Engineer: The target is a bacterial SCP2 sterol-binding domain-containing protein, possibly just one domain of it: MSEVSELFDQMASRFDADEWGGTEATMEFNITGDDGGTWTAHIEDGSLRVEEGPAEEPTMSLTCSAEDFVKIANGELNGVNAFMMGKLKIDGEMSLAMKLQTLLS

The starting design is a 74-residue minibinder: SEELERELEELEREYDAVWRSKRALARLLKDRGGEMSPRARRAIESRIEMLKAELDSLAYQVFSVAYRILEAAQ

Structure prediction before any mutation:
């Protein structure tokens, strides 16, 4: 099991229903590189479900390398700094992108 | 600071409104594009490109304010 795959398996333990209550989101993660892949996180009714594969109509999508994704999760790279450095590509609702930090690290 | 956080929230709302407008126009082309004149299609495509440029500018502003909030917290 890759380090990236492990991080997605662990995402539920970082999920805060109070923070995400009232939010509906379909967030697609396109992780590039050898250990990469595509994952989709669904948030609805204060619940999180993560599955492998793309979303048909994501409300937000994020693209970054596996190396950078792991660094963000480990606290070695801040997501805001990563965006400013050109390491993250973001499309979709910005309010979702700004809240995403708590799920990734 | 409260000022930076208020500015960030306002920029996020502005970004999201523009993004939703772009998405709506893209859906219109996908669903109804074959029923439109070539001139109407080009006008919508041009508007989408203008909204994309606006989104790029707003994203930079959002992340610049977010960066300053992080600096102030240290």
């Amino acid at each position: 099991m890759s380090e990236v795959s492990e991080l997605f398996d662990q995402m539920a333990s970082r999920f805060d229903a109070d923070e995400w209550g009232g939010t509906e989101a379909t967030m697609e993660f396109n992780i590039t590189g050898d250990d990469g892949g595509t994952w989709t996180a669904h948030i609805e009714d204060g619940s999180l479900r993560v599955e492998e594969g793309p979303a048909e109509e994501p409300t937000m999508s994020l693209t970054c390398s596996a190396e950078d994704f792991v660094k963000i999760a480990n606290g070695e790279l801040n997501g805001v700094n990563a965006f400013m450095m050109g390491k993250l590509k973001i499309d979709g609702e910005m309010s979702l992108a700004m809240k995403l930090q708590t799920l990734l690290s | 600071s409260e000022e930076l956080e208020r500015e960030l929230e306002e920029l996020e709302r502005e970004y999201d409104a523009v993004w939703r407008s772009k998405r709506a126009l893209a859906r219109l082309l996908k669903d109804r594009g074959g029923e439109m004149s070539p001139r109407a299609r080009r006008a919508i495509e041009s508007r989408i490109e203008m909204l994309k440029a606006e989104l790029d500018s707003l994203a930079y502003q959002v992340f610049s304010v977010a960066y300053r909030i992080l600096e102030a917290a240290q």

What does the site look like?

Analyst: Binder helix 2 covers a hydrophobic patch made of the target's Val80, Phe83, Met84, Ile90, Met94 and Met98. Helix 1 runs from that patch across a polar stretch containing the target's acidic Glu57, Asp91 and Glu93. All structures and changes in binding here are computed predictions, not laboratory measurements.

Engineer: With the starting design as the current lead, the first step puts tryptophan in place of Arg23, on helix 1. How does it fare?

Analyst: It ranks far worse. Arg23 forms a salt bridge with the target's Glu57, and with tryptophan there is no reliable predicted arrangement to inspect. A bulky, uncharged ring presumably cannot replace that charge pairing.

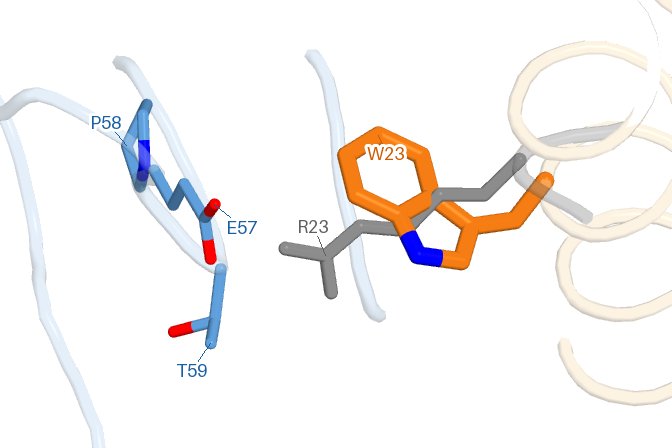
Tryptophan in place of binder Arg23, with the old side chain gray, the new one orange, and target Glu57, Pro58 and Thr59 blue. In every panel, a dashed line is a polar contact in that particular model; a bond that most other predictions lack is treated as absent in the text.

Engineer: And serine in place of Arg23?

Analyst: That is strongly disfavored too, and again the placement is uncertain. Since small and large replacements both suffer, the missing arginine seems to matter more than crowding.

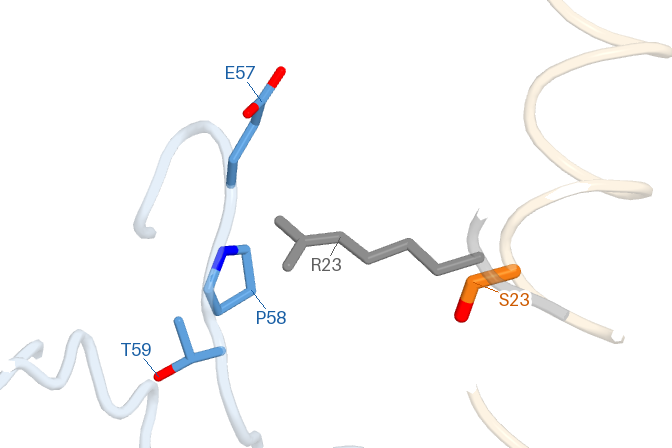
Serine in place of binder Arg23, beside target Glu57, Pro58 and Thr59.

Engineer: On helix 2, what does phenylalanine in place of Ala59 do?

Analyst: It is predicted to be deleterious. Alanine only grazes the target's Phe83 and Met94, while the new ring rests against both. However, binder Tyr60, Phe63 and Leu70 lose contact with target Met84, Ile90 and Val80, respectively. The added bulk appears to gain local packing at its neighbors' expense.

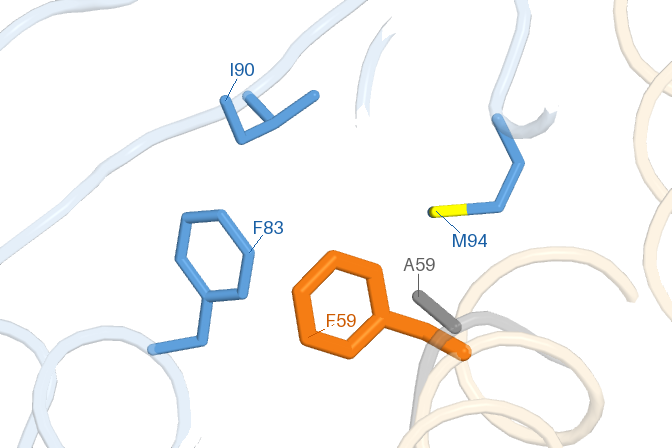
Phenylalanine in place of binder Ala59, with target Phe83, Ile90 and Met94.

Engineer: What about tyrosine in place of Glu12, on helix 1?

Analyst: The calculation strongly disfavors it. Glu12 lies against the target's Met98, so an aromatic ring might seem a natural fit. But the variant cannot be placed with confidence, which leaves no contacts to explain the result.

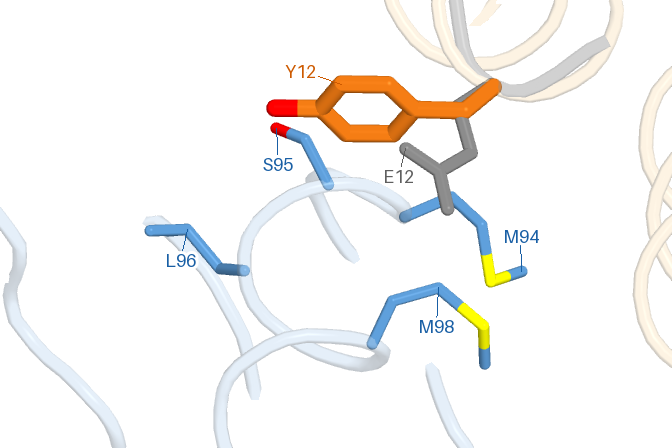
Tyrosine in place of binder Glu12, overlaid on the earlier design's pose, with target Met94, Ser95, Leu96 and Met98.

Engineer: How does arginine in place of Lys22, on the same helix, compare?

Analyst: It ranks worse. Lysine makes a salt bridge with the target's Asp91, which arginine hardly contacts, and binder Phe63 also loses target Ile90. The charge is unchanged, so arginine's longer side chain and broad tip probably fit this spot less well.

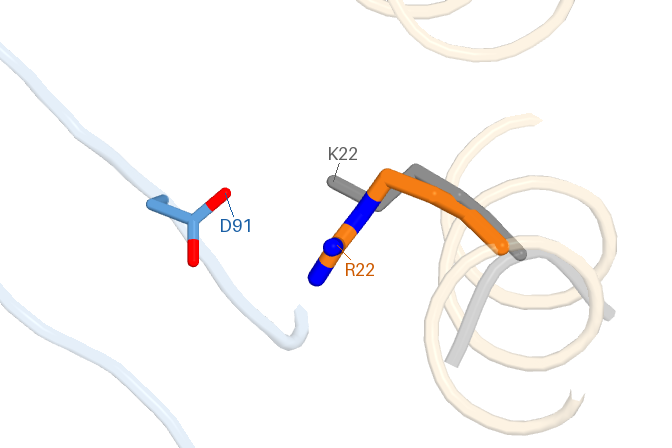
Arginine in place of binder Lys22, near target Asp91.

Engineer: And the opposite exchange next door, lysine in place of Arg23?

Analyst: That mutation is predicted to be harmful. The bridge to the target's Glu57 disappears, and lysine finds no consistent partner. Binder Asp16 also loses its hydrogen bond to target Ser95, and binder Trp19 leaves target Thr59. Positive charge alone seems insufficient here without arginine's reach and hydrogen-bonding geometry.

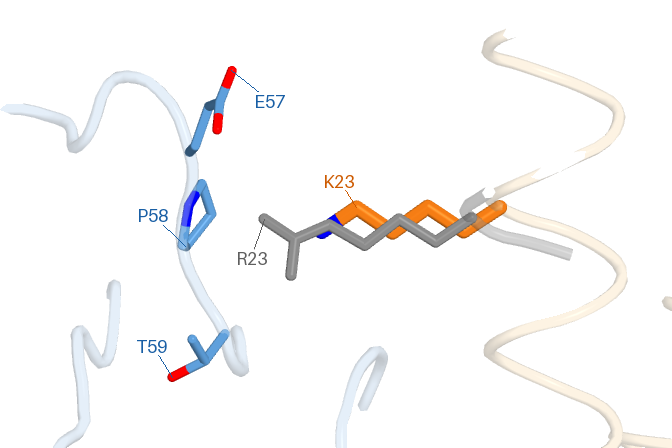
Lysine in place of binder Arg23, with target Glu57, Pro58 and Thr59.

Engineer: What happens with lysine in place of Glu12?

Analyst: It ranks far worse. The side chain's contact moves from target Met98 to Met94, and binder Asp16 loses its hydrogen bond to target Ser95. Glutamate may help position this part of helix 1, but these small shifts do not clearly explain so large a drop.

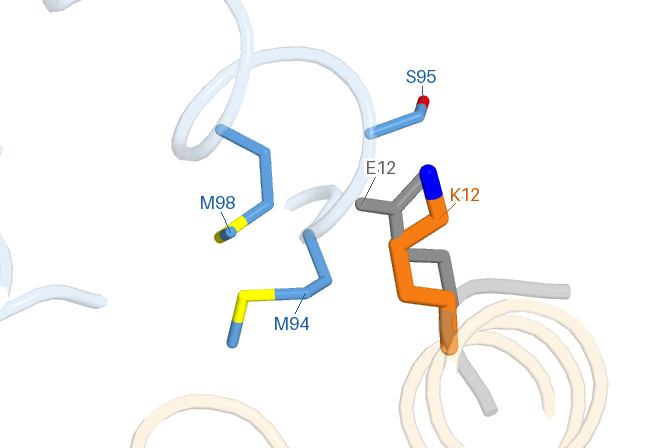
Lysine in place of binder Glu12, alongside target Met94, Ser95 and Met98.

Engineer: This step puts glutamine, polar but uncharged, in place of Arg23. What is the result?

Analyst: It is disfavored. Glutamine keeps no stable contact with the target, and the salt bridge to target Glu57 is lost from binder Arg27 as well. That suggests Arg23 helps hold its neighbor within reach of the acid.

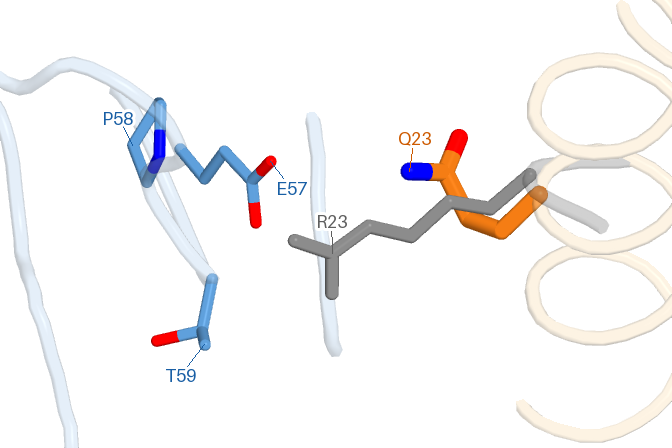
Glutamine in place of binder Arg23, near target Glu57, Pro58 and Thr59.

Engineer: How about histidine in place of Trp19, on helix 1?

Analyst: It is predicted to be highly deleterious. Tryptophan spreads across the target's loop residues Thr59, Gly92 and Glu93, whereas the histidine variant has no trustworthy modelled position. A smaller ring probably cannot span those loops.

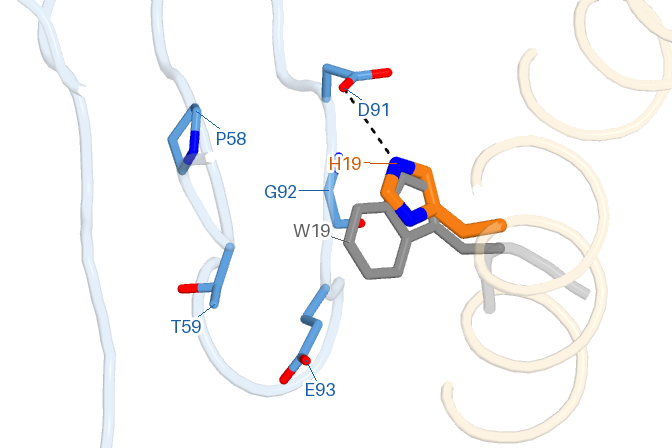
Histidine in place of binder Trp19, with target Pro58, Thr59, Asp91, Gly92 and Glu93.

Engineer: One turn away, what does asparagine in place of Asp16 do?

Analyst: It ranks worse, even though it removes a negative charge close to the target's Glu93. Asparagine still touches Glu93 and hydrogen-bonds to the backbone of target Met94, but the bond to target Ser95 is gone. Elsewhere, binder Glu12 shifts from target Met98 to Met94, and binder Trp19 gains a hydrogen bond to target Asp91. Aspartate is a strong acceptor, well suited to the start of a target helix, and that may outweigh the repulsion.

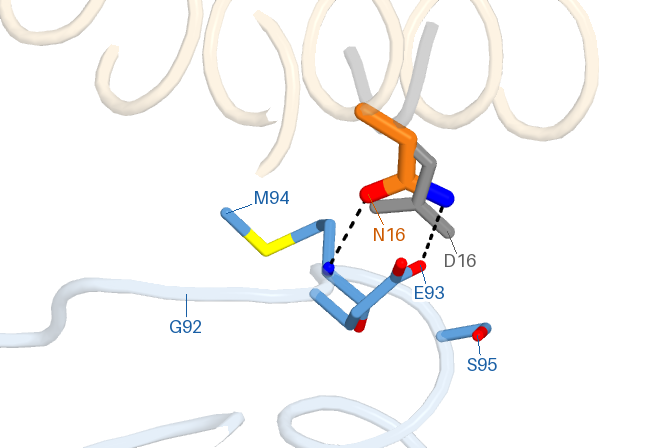
Asparagine in place of binder Asp16, beside target Gly92, Glu93, Met94 and Ser95.

Engineer: On helix 2, how does isoleucine in place of Phe63 fare?

Analyst: The calculation heavily disfavors it. Phe63 reaches across the target's hydrophobic patch. Isoleucine retains Phe83 and Met84 there but gives up Val80, Ile90, Met94 and Met98. Binder Tyr60 also loses target Met84, although binder Trp19 gains the hydrogen bond to target Asp91. The patch seems to need a broad ring as well as hydrophobicity.

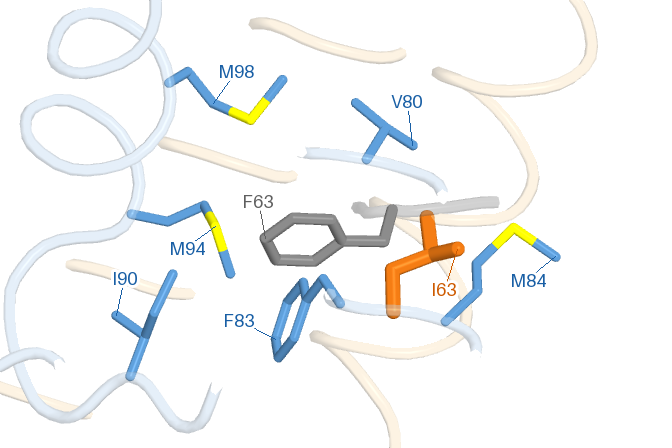
Isoleucine in place of binder Phe63, among target Val80, Phe83, Met84, Ile90, Met94 and Met98.

Engineer: What about glutamate in place of Arg27, on helix 1?

Analyst: That is predicted to be harmful. The salt bridge to the target's Glu57 goes, no lasting contact replaces it, and binder Arg23 loses its own bridge too. The new acid may repel Glu57 or compete with it for Arg23.

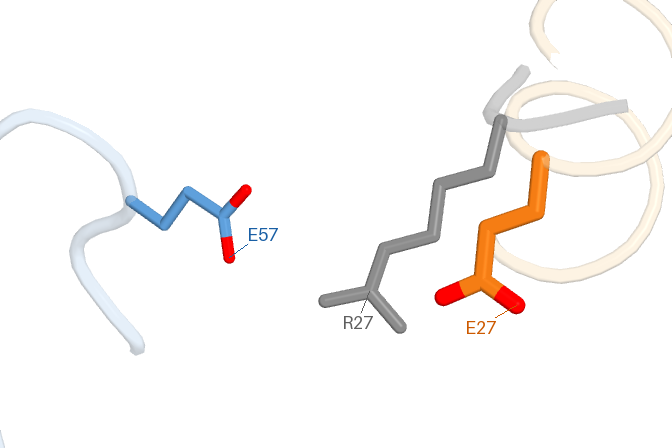
Glutamate in place of binder Arg27, with target Glu57.

Engineer: And glutamine in place of Phe63?

Analyst: It ranks far worse. Like isoleucine, it touches only the target's Phe83 and Met84, with the same knock-on changes at binder Tyr60 and Trp19. A polar and a hydrophobic replacement giving the same pattern points to the ring's size and shape.

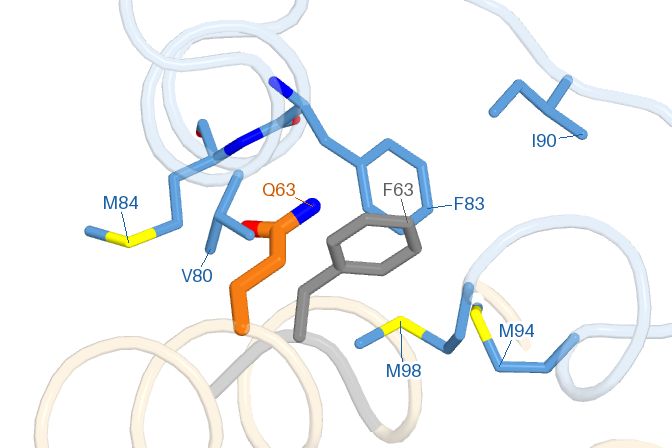
Glutamine in place of binder Phe63, with target Val80, Phe83, Met84, Ile90, Met94 and Met98.

Engineer: What does leucine in place of Trp19 give?

Analyst: It is predicted to be very harmful. Where tryptophan covers target Thr59, Gly92 and Glu93, leucine's placement is too uncertain to read. Taken with histidine, this suggests that neither aromaticity nor hydrophobicity is enough without tryptophan's large, flat surface. No mutation so far is kept.

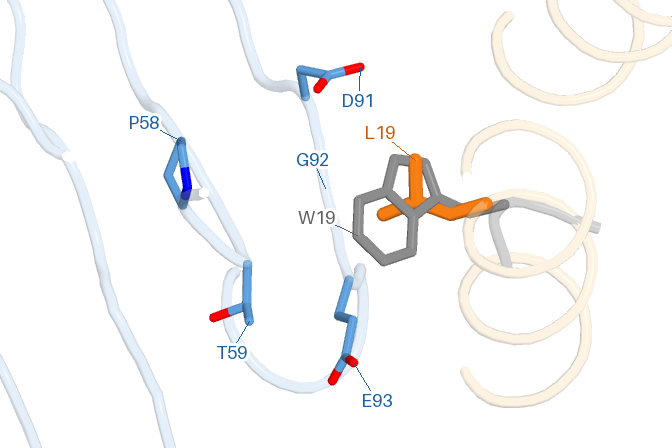
Leucine in place of binder Trp19, overlaid on the earlier design's pose, with target Pro58, Thr59, Asp91, Gly92 and Glu93.

Engineer: How about histidine in place of Tyr15, also on helix 1?

Analyst: It is predicted to be beneficial, and this variant becomes the current lead. Both rings rest on the target's Met94, and the only other change is that binder Phe63 loses target Met84. The contacts do not account for the gain.

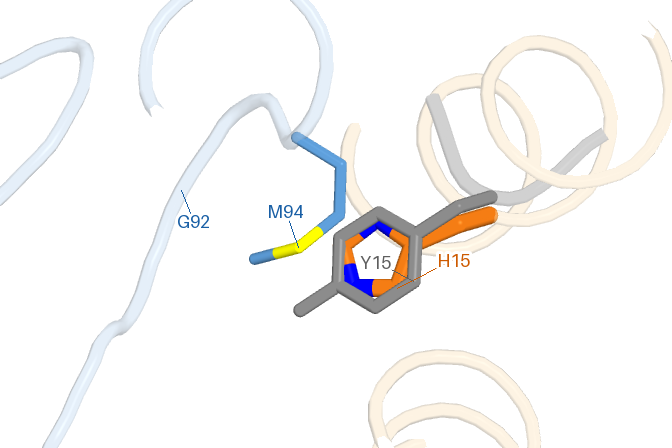
Histidine in place of binder Tyr15, near target Gly92 and Met94.

Engineer: With His15 carried forward, what does tyrosine in place of Arg20 do on that helix?

Analyst: It ranks better than the current lead and is kept. Arginine only brushes the target's Glu93, while tyrosine lies against it and donates a hydrogen bond. Binder Trp19 gives up its own contact with Glu93, and binder Arg23 gains a hydrogen bond to the backbone of target Pro58. A well-placed ring and hydroxyl apparently offer more than a loosely engaged opposite charge.

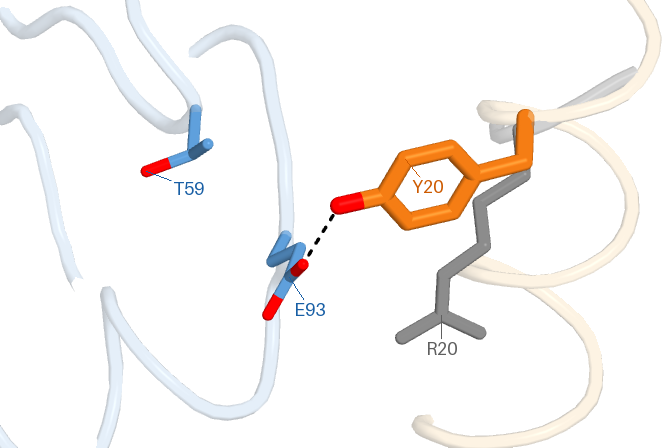
Tyrosine in place of binder Arg20, beside target Thr59 and Glu93.

Engineer: Which design is best overall?

Analyst: The one carrying both His15 and Tyr20, which ranks far better than the start and has a confidently predicted interface: SEELERELEELEREHDAVWYSKRALARLLKDRGGEMSPRARRAIESRIEMLKAELDSLAYQVFSVAYRILEAAQ

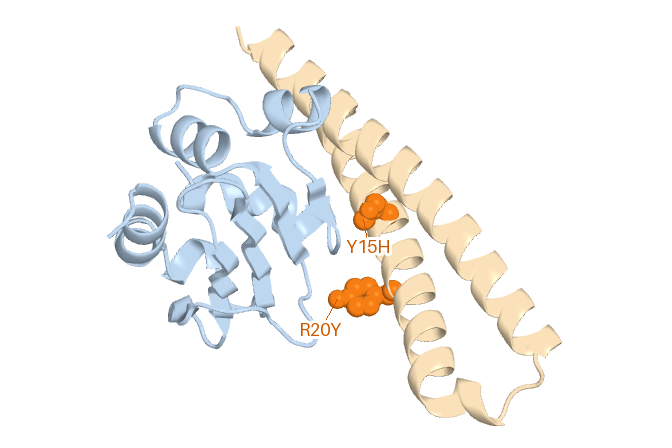
The whole final complex, with the target pale blue, the binder pale orange, and the changed side chains His15 and Tyr20 as orange spheres.

Engineer: So what does this target want from a binder?

Analyst: The predictions favor large aromatic anchors: binder Phe63 in the hydrophobic patch, flanked by Tyr60, Val62, Ala66, Tyr67 and Leu70, and binder Trp19 across the target's loops. They also favor a particular binder partner for each target acid: Arg23 and Arg27 for Glu57, Lys22 for Asp91, and Tyr20 for Glu93. Near target Met94 and Ser95, they prefer the binder's Asp16 as a hydrogen-bond acceptor, along with Glu12 and His15 for less clear reasons.

They disfavor shrinking either anchor, putting a bulky ring at binder position 12 or 59, neutralizing Asp16 or Arg23, and reversing the charge of Glu12 or Arg27. Even exchanging lysine and arginine at binder positions 22 and 23 is predicted to weaken binding, so side-chain geometry appears to matter alongside charge.